# A minibinder on the edge strand of an acyl-CoA thioesterase

A tyrosine marks this site on an acyl-CoA thioesterase from Pseudomonadota, sitting where an exposed β-strand ends beside a short helix. The starting design was a 68-residue minibinder that laid its third strand along that edge and its helix against the neighbouring surface.

Target: MFELPVVVRAEHLDSFGHVNNIIYLQWMQDVAWAHSTVLGLDLAAYQKLDAAMVARHHELTYLSPCFTGDQLLLKTWITETDGFNLHRQYEFMRLTDEKKVFEASTHWVCIRLSTGRPVRMPPEFKKAYVVS

Starting binder: MKATSTVTVSKLGSDLSETHELIVEDKDNDVEKILDRIEEFSAKLFDYYGKKMGSGFRMVQDNDFEFD

Predicted starting complex, target first:
Amino acid sequence: MFELPVVVRAEHLDSFGHVNNIIYLQWMQDVAWAHSTVLGLDLAAYQKLDAAMVARHHELTYLSPCFTGDQLLLKTWITETDGFNLHRQYEFMRLTDEKKVFEASTHWVCIRLSTGRPVRMPPEFKKAYVVS
Amino acid sequence: MKATSTVTVSKLGSDLSETHELIVEDKDNDVEKILDRIEEFSAKLFDYYGKKMGSGFRMVQDNDFEFD
Repeated sequence: MFELPVVVRAEHLDSFGHVNNIIYLQWMQDVAWAHSTVLGLDLAAYQKLDAAMVARHHELTYLSPCFTGDQLLLKTWITETDGFNLHRQYEFMRLTDEKKVFEASTHWVCIRLSTGRPVRMPPEFKKAYVVS
Repeated sequence: MKATSTVTVSKLGSDLSETHELIVEDKDNDVEKILDRIEEFSAKLFDYYGKKMGSGFRMVQDNDFEFD
């Protein structure tokens, strides 16, 4: 499991005074990218391997609104992988009341960047992406 | 390459849903171009439904890629 703390700031809000729902998607990308980076996979590594993970399925559940000053813990972990597929879960928790404000799941498939065809994960991806 | 992106939005506790579909094809198999178009499609829907509903709802996106 990987965790990333964030603080809700005014720039995250929409005109209704709560976090714009597109920002939750950005936070999913941020925590997943931070997780991959800690595992040793950054943009340069993907480009050298001519491989990338593309999303086949997203499911996002918006449970409670968030407001400026809220302290959130973005959690992500890998639930399943088989050398082609990667399944990832997300939970965003508000620290002050321990409430889950958002949850999501994604199904990723490895492709070869140069051809767009599905391929087996390179050894570097398999070593990095382990079920937690 | 052909991709079909389907976005389904439903309010939690409701039997009603709304479905949106994008079909995009690129004969040169430019994967990044197709993914950019899908991202543009979904970003508009996330913005629209986020403003409309706020919370208490689910969005499901399915992307089907045909590599023939």

All structures and outcomes here were computed, with a model's assessment of each predicted interface standing in for experiment. Each trial mutated the parent, meaning the best design so far.

## The far end of the strand and the helix face

Trial 1 made F65W near the end of the binder's third strand, where the phenylalanine lay against the target's V54 and R56. The variant ranked worse. Tryptophan kept V54 but lost R56, suggesting that the larger ring fitted poorly along the arginine's aliphatic stem.

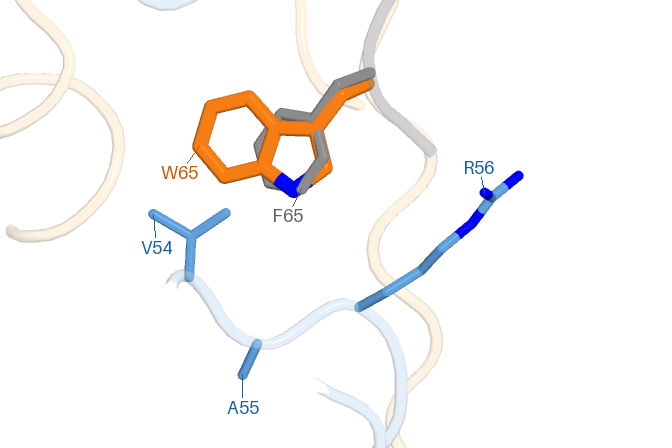
F65W beside V54, A55 and R56, with the old side chain gray, the new one orange and the target's residues blue. Dashes in these pictures mark polar contacts in a single prediction; a bond that most other predictions lack is treated as absent in the text.

In trial 2, E39F replaced a helix glutamate that only grazed the target's Q29. By the model, binding became less likely. The new ring did reach the target's L25, so the contacts leave the decline unexplained.

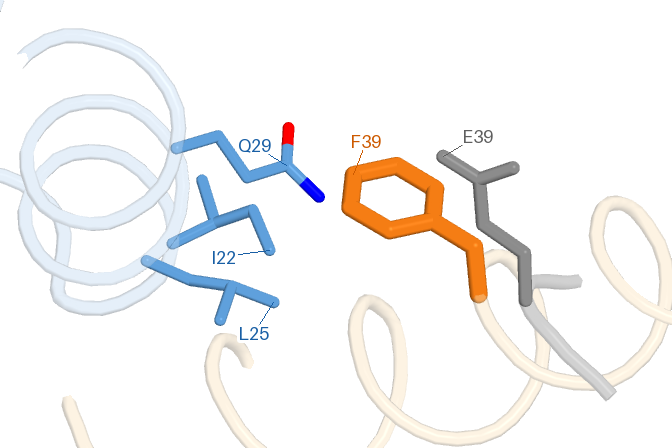
E39F with the target's I22, L25 and Q29.

## The loops and the edges of the site

Trial 3 combined G50Y, S55R and D64Y. The binder's helix residue G50 had brushed the target's N21, loop residue S55 had rested on its S64, and strand residue D64 had formed a salt bridge with its R56. This design ranked far worse, and the model could not place it with confidence. Crowding near N21 was plausible, but no single mutation could be blamed.

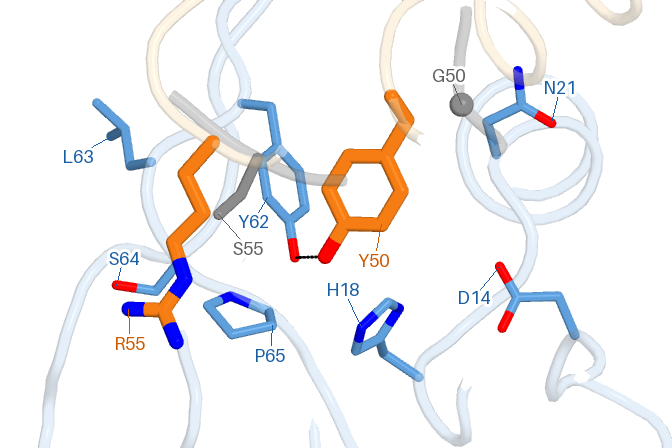
S55R and G50Y near the target's H18, N21, Y62 and S64.

N29H, in trial 4, changed a binder loop residue that scarcely reached the target's T115. The ranking held level. Histidine found no lasting contact, and the binder's D64 lost its salt bridge to R56, which suggested that the bridge mattered little.

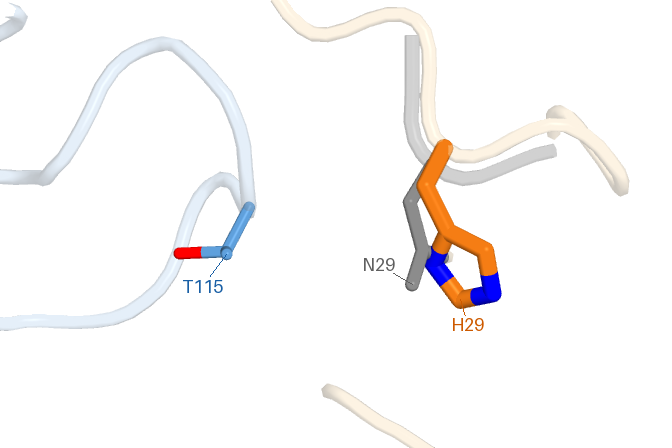
N29H beside the target's T115.

Trial 5 made F67Y in the binder's tail, where the ring lay on the target's G116, R117 and P118. The model judged this design more likely to bind, and it became the parent. Tyrosine preserved the packing and added a hydrogen bond to the G116 backbone. A hydroxyl probably suited a loop that offered exposed peptide groups alongside a flat resting place.

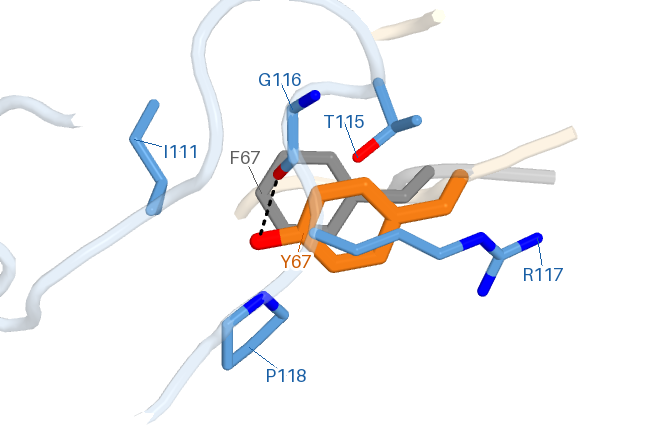
F67Y against the target's G116, R117 and P118.

## Around the target's N21 and Y62

Trial 6 brought together L12R, F46Y and Q61M. The binder's L12, in a loop, had touched the target's T61; F46, in the helix, had touched L25; and Q61 had packed on H58 while pairing with its backbone. The result ranked far worse. Arginine shifted to the target's L63, tyrosine met I22, L25 and L60, and methionine stayed on H58. Placing a hydroxyl among aliphatic side chains may have been costly, though the other mutations could equally have been responsible.

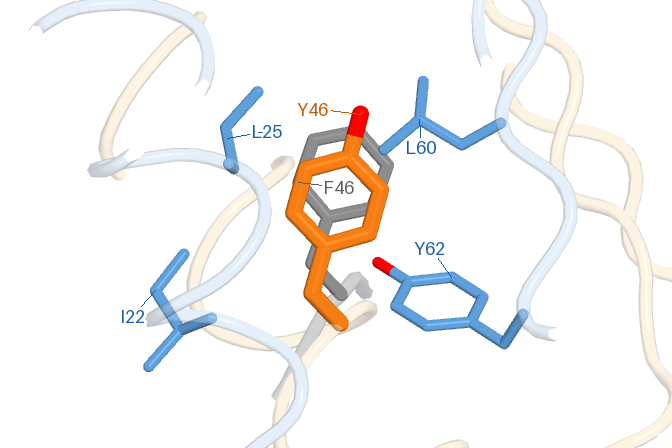
F46Y among the target's I22, L25, L60 and Y62.

Trial 7 tested S55Q alone, lengthening the loop residue that sat on the target's S64. Predicted binding became much less likely. Glutamine touched both S64 and P65, while the binder's R58 stopped packing on the target's E59. These modest shifts did not account for so large a drop.

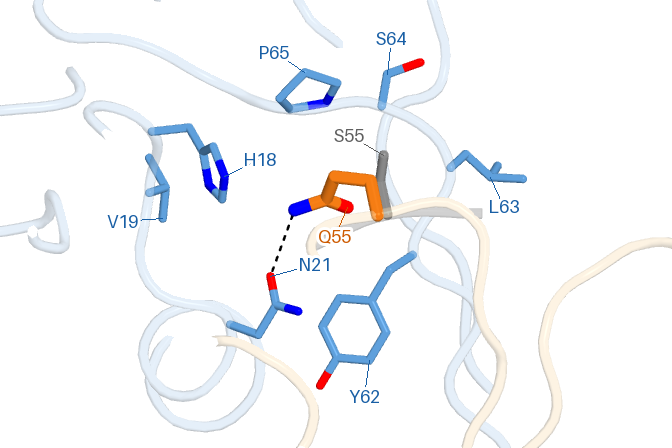
S55Q near the target's Y62, L63, S64 and P65.

In trial 8 the mutations were E32F, F46L and F57Y. On the binder's helix, E32 had barely reached the target's L113 and F46 had rested on L25; on its strand, F57 had both paired with and packed against Y62. The combination ranked better and was carried forward whole. F32 now covered L113, L46 fitted against I22, L25 and Y62, and Y57 kept its hold on Y62 while hydrogen bonding to N21. Each made chemical sense, with nonpolar groups meeting nonpolar ones and a hydroxyl meeting an amide, but none was isolated. The gain came despite the loss of the salt bridge from the binder's R58 to E59 and some packing along the strand.

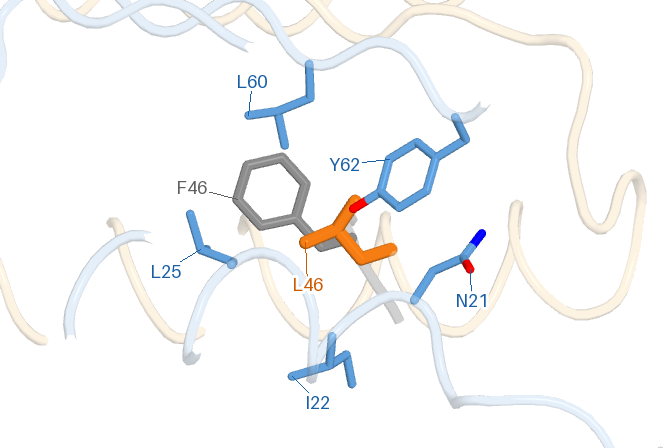
F46L with the target's N21, I22, L25, L60 and Y62.

## The two ends of the binder

Trial 9 made D64E at a strand position that by then had no stable partner on the target. It ranked about the same. The longer acid also failed to engage, so extra reach did not restore the bridge to the target's R56.

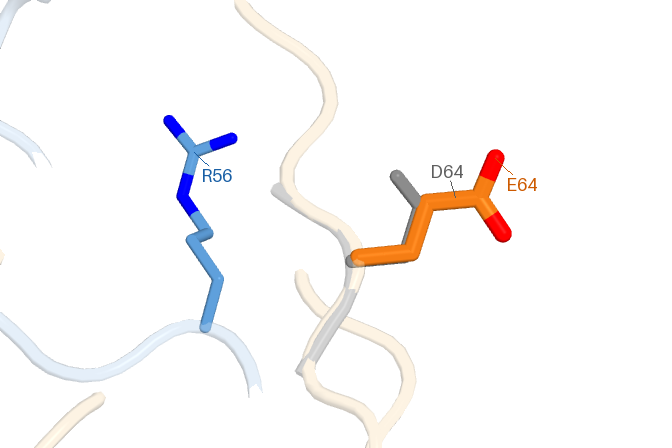
D64E near the target's R56.

M1N, in trial 10, replaced the binder's first residue, which had been lying on the target's G116. The model saw no real difference, although asparagine gave up that contact.

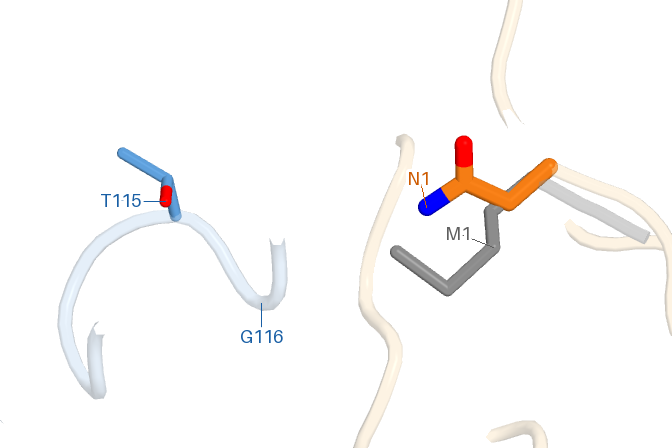
M1N near the target's T115 and G116.

Trial 11 put a nonpolar residue in place of the same methionine with M1L. Again the ranking stayed put. Leucine also left the target's G116, and with polar and nonpolar replacements alike tolerated, that terminal contact appeared incidental.

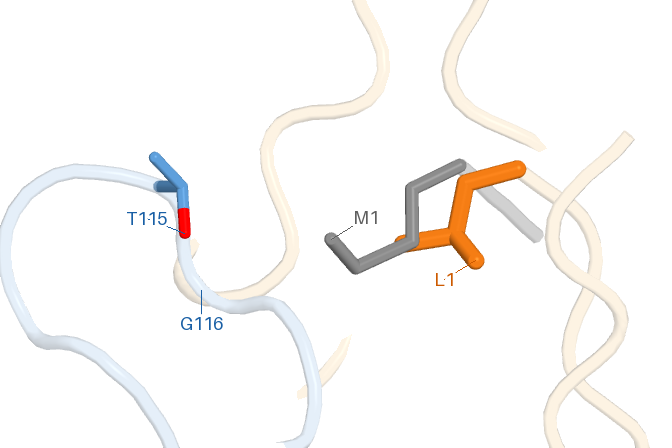
M1L near the target's T115 and G116.

## The paired strand and the loop leading into it

In trial 12, Q61Y changed a strand residue whose only hold in this parent was backbone pairing with the target's H58. The variant was about as likely to bind, by the model. Tyrosine packed on H58 and L60 and hydrogen bonded through the backbone to H57, yet these additions brought no net benefit.

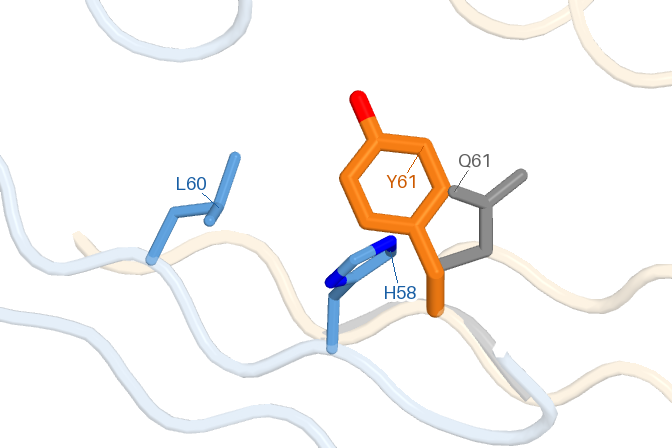
Q61Y over the target's H58 and L60.

Trial 13 combined S55Y, Y57F and M59F. The binder's S55 had touched the target's S64, Y57 had engaged N21 and Y62, and M59 had paired with and packed on L60. The ranking was essentially unchanged. Y55 spread over the target's H18, L63, S64 and P65, and both phenylalanines kept the strand contacts, but N21 lost its hydrogen bonds to binder positions 54 and 57. Gains may have offset losses. Since tyrosine was accommodated at 55, bulk alone was unlikely to explain the earlier glutamine result.

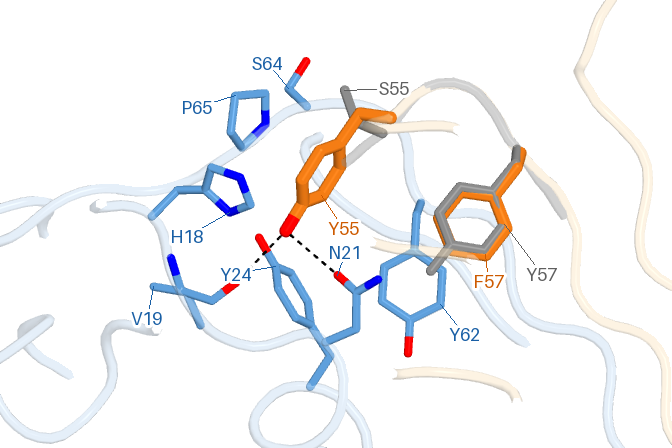
S55Y and Y57F near the target's H18, N21, Y62, S64 and P65.

Trial 14 made G54L, S55I and D62K. The binder's G54 had hydrogen bonded through its backbone to the target's N21, S55 had lain on S64, and D62 had hydrogen bonded to H57. This design fell far below the parent. L54 packed on N21 and Y62 and I55 on L63, S64 and P65, while K62 hardly reached R56 or H57. The binder's Y57 lost both its bond to N21 and its packing on Y62. Leucine may have displaced that ring, or the loop may have needed glycine's flexibility; lysine beside the target's arginine was another possible cost.

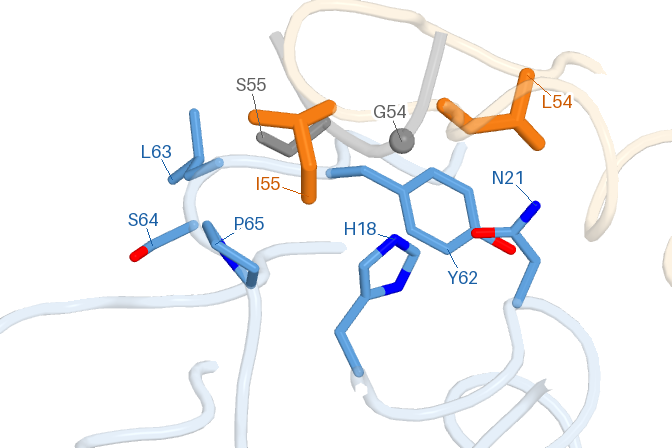
S55I and G54L near the target's N21, Y62, L63, S64 and P65.

Trial 15 made Q61F, again replacing the glutamine that paired with the backbone of the target's H58. The variant ranked better and became the parent. Phenylalanine kept the pairing and covered H58 and L60, and the binder's M59 regained the target's Y62. Tyrosine had made much the same contacts without benefit, so the spot seemed to prefer a ring with no hydroxyl to desolvate.

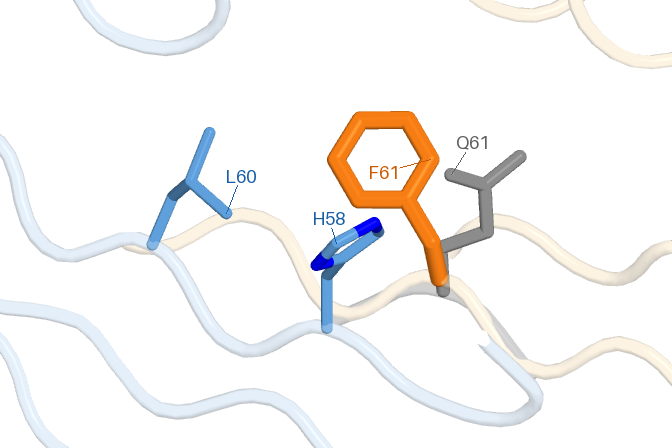
Q61F over the target's H58 and L60.

## The strand and the tail together

Trial 16 combined A43L, F61I and Y67F. The binder's helix residue A43 had just grazed the target's I22, F61 had covered H58 and L60, and Y67 had rested on R117 and P118. It ranked level with the parent. L43 packed on I22, I61 kept H58 but lost L60, and F67 held the same loop residues. New helix packing may have made up for the smaller strand residue. The tail tyrosine no longer bonded to G116 in this parent, so removing its hydroxyl may have cost little.

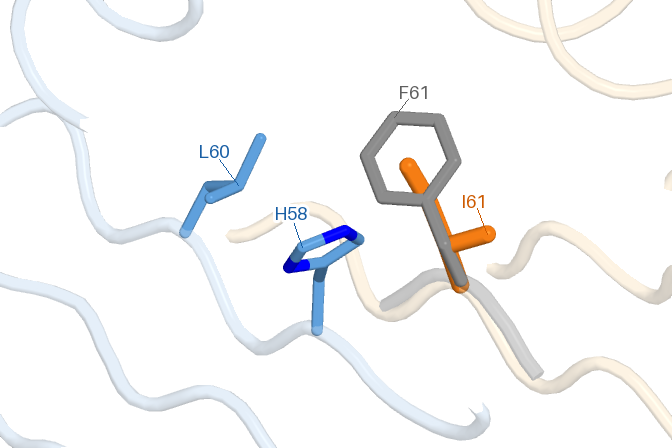
F61I beside the target's H58 and L60.

In trial 17, Y57Q, F61D and Y67H replaced the binder rings that engaged, respectively, the target's N21 and Y62, its H58 and L60, and its R117 and P118. By the model, the design was far less likely to bind, and no reliable placement emerged. Making all these sites more polar, including a charge beside L60, probably removed too much nonpolar packing, though their shares could not be separated.

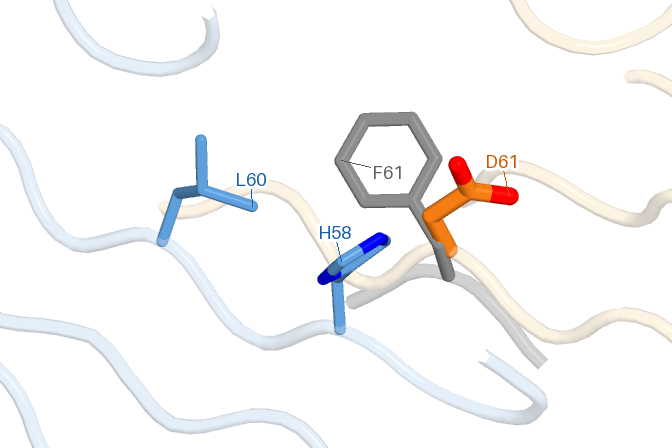
F61D beside the target's H58 and L60.

Trial 18 made Y57L, F65M and Y67S. The binder's Y57 had held the target's N21 and Y62, F65 had lain on R56, and Y67 on R117 and P118. The ranking dropped steeply. Leucine stayed on Y62 but could not hydrogen bond to N21, and neither M65 nor S67 kept a steady contact. Release of the binder's C-terminal end was a likely contributor.

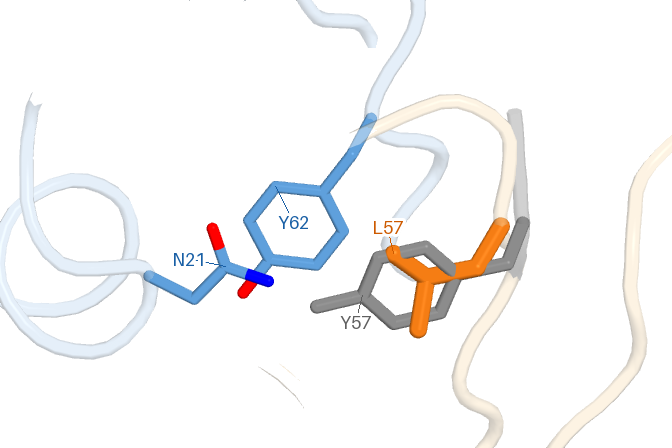
Y57L with the target's N21 and Y62.

## The overall interface

The best design came from trial 15 and carried E32F, F46L, F57Y, Q61F and F67Y. It ranked far better than the start, with a confidently predicted interface.

Final binder: MKATSTVTVSKLGSDLSETHELIVEDKDNDVFKILDRIEEFSAKLLDYYGKKMGSGYRMVFDNDFEYD

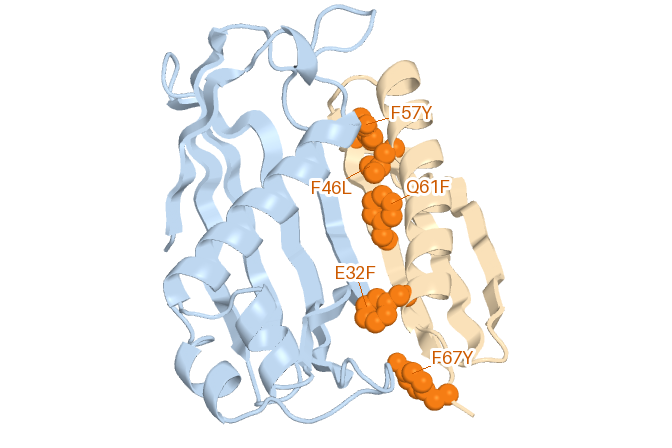
The final complex, with the target pale blue, the binder pale orange and the side chains that differ from the start as orange spheres.

## What the target wants

The predictions favored a binder strand paired with the target's edge from R56 to Y62, using the backbone of binder positions 56, 57, 59, 61 and 63. Along it they favored an aromatic at 57 against the target's Y62, with tyrosine also reaching N21, and phenylalanine at 61 over H58 and L60. Beyond the pairing, they favored phenylalanine at 65 on the target's R56 and an aromatic, preferably tyrosine, at 67 on R117 and P118. On the binder's helix, leucine at 46 against I22 and L25 and phenylalanine at 32 against L113 were favored as part of a combination. Binder positions 1, 29 and 64 appeared to contribute little.

The model disfavored tryptophan at 65, phenylalanine at 39 and glutamine at 55. Combined mutations also argued for keeping glycine at 54 and against stripping several interface rings at once. Extra contacts alone were a poor guide, since several variants touched more of the target and ranked no better.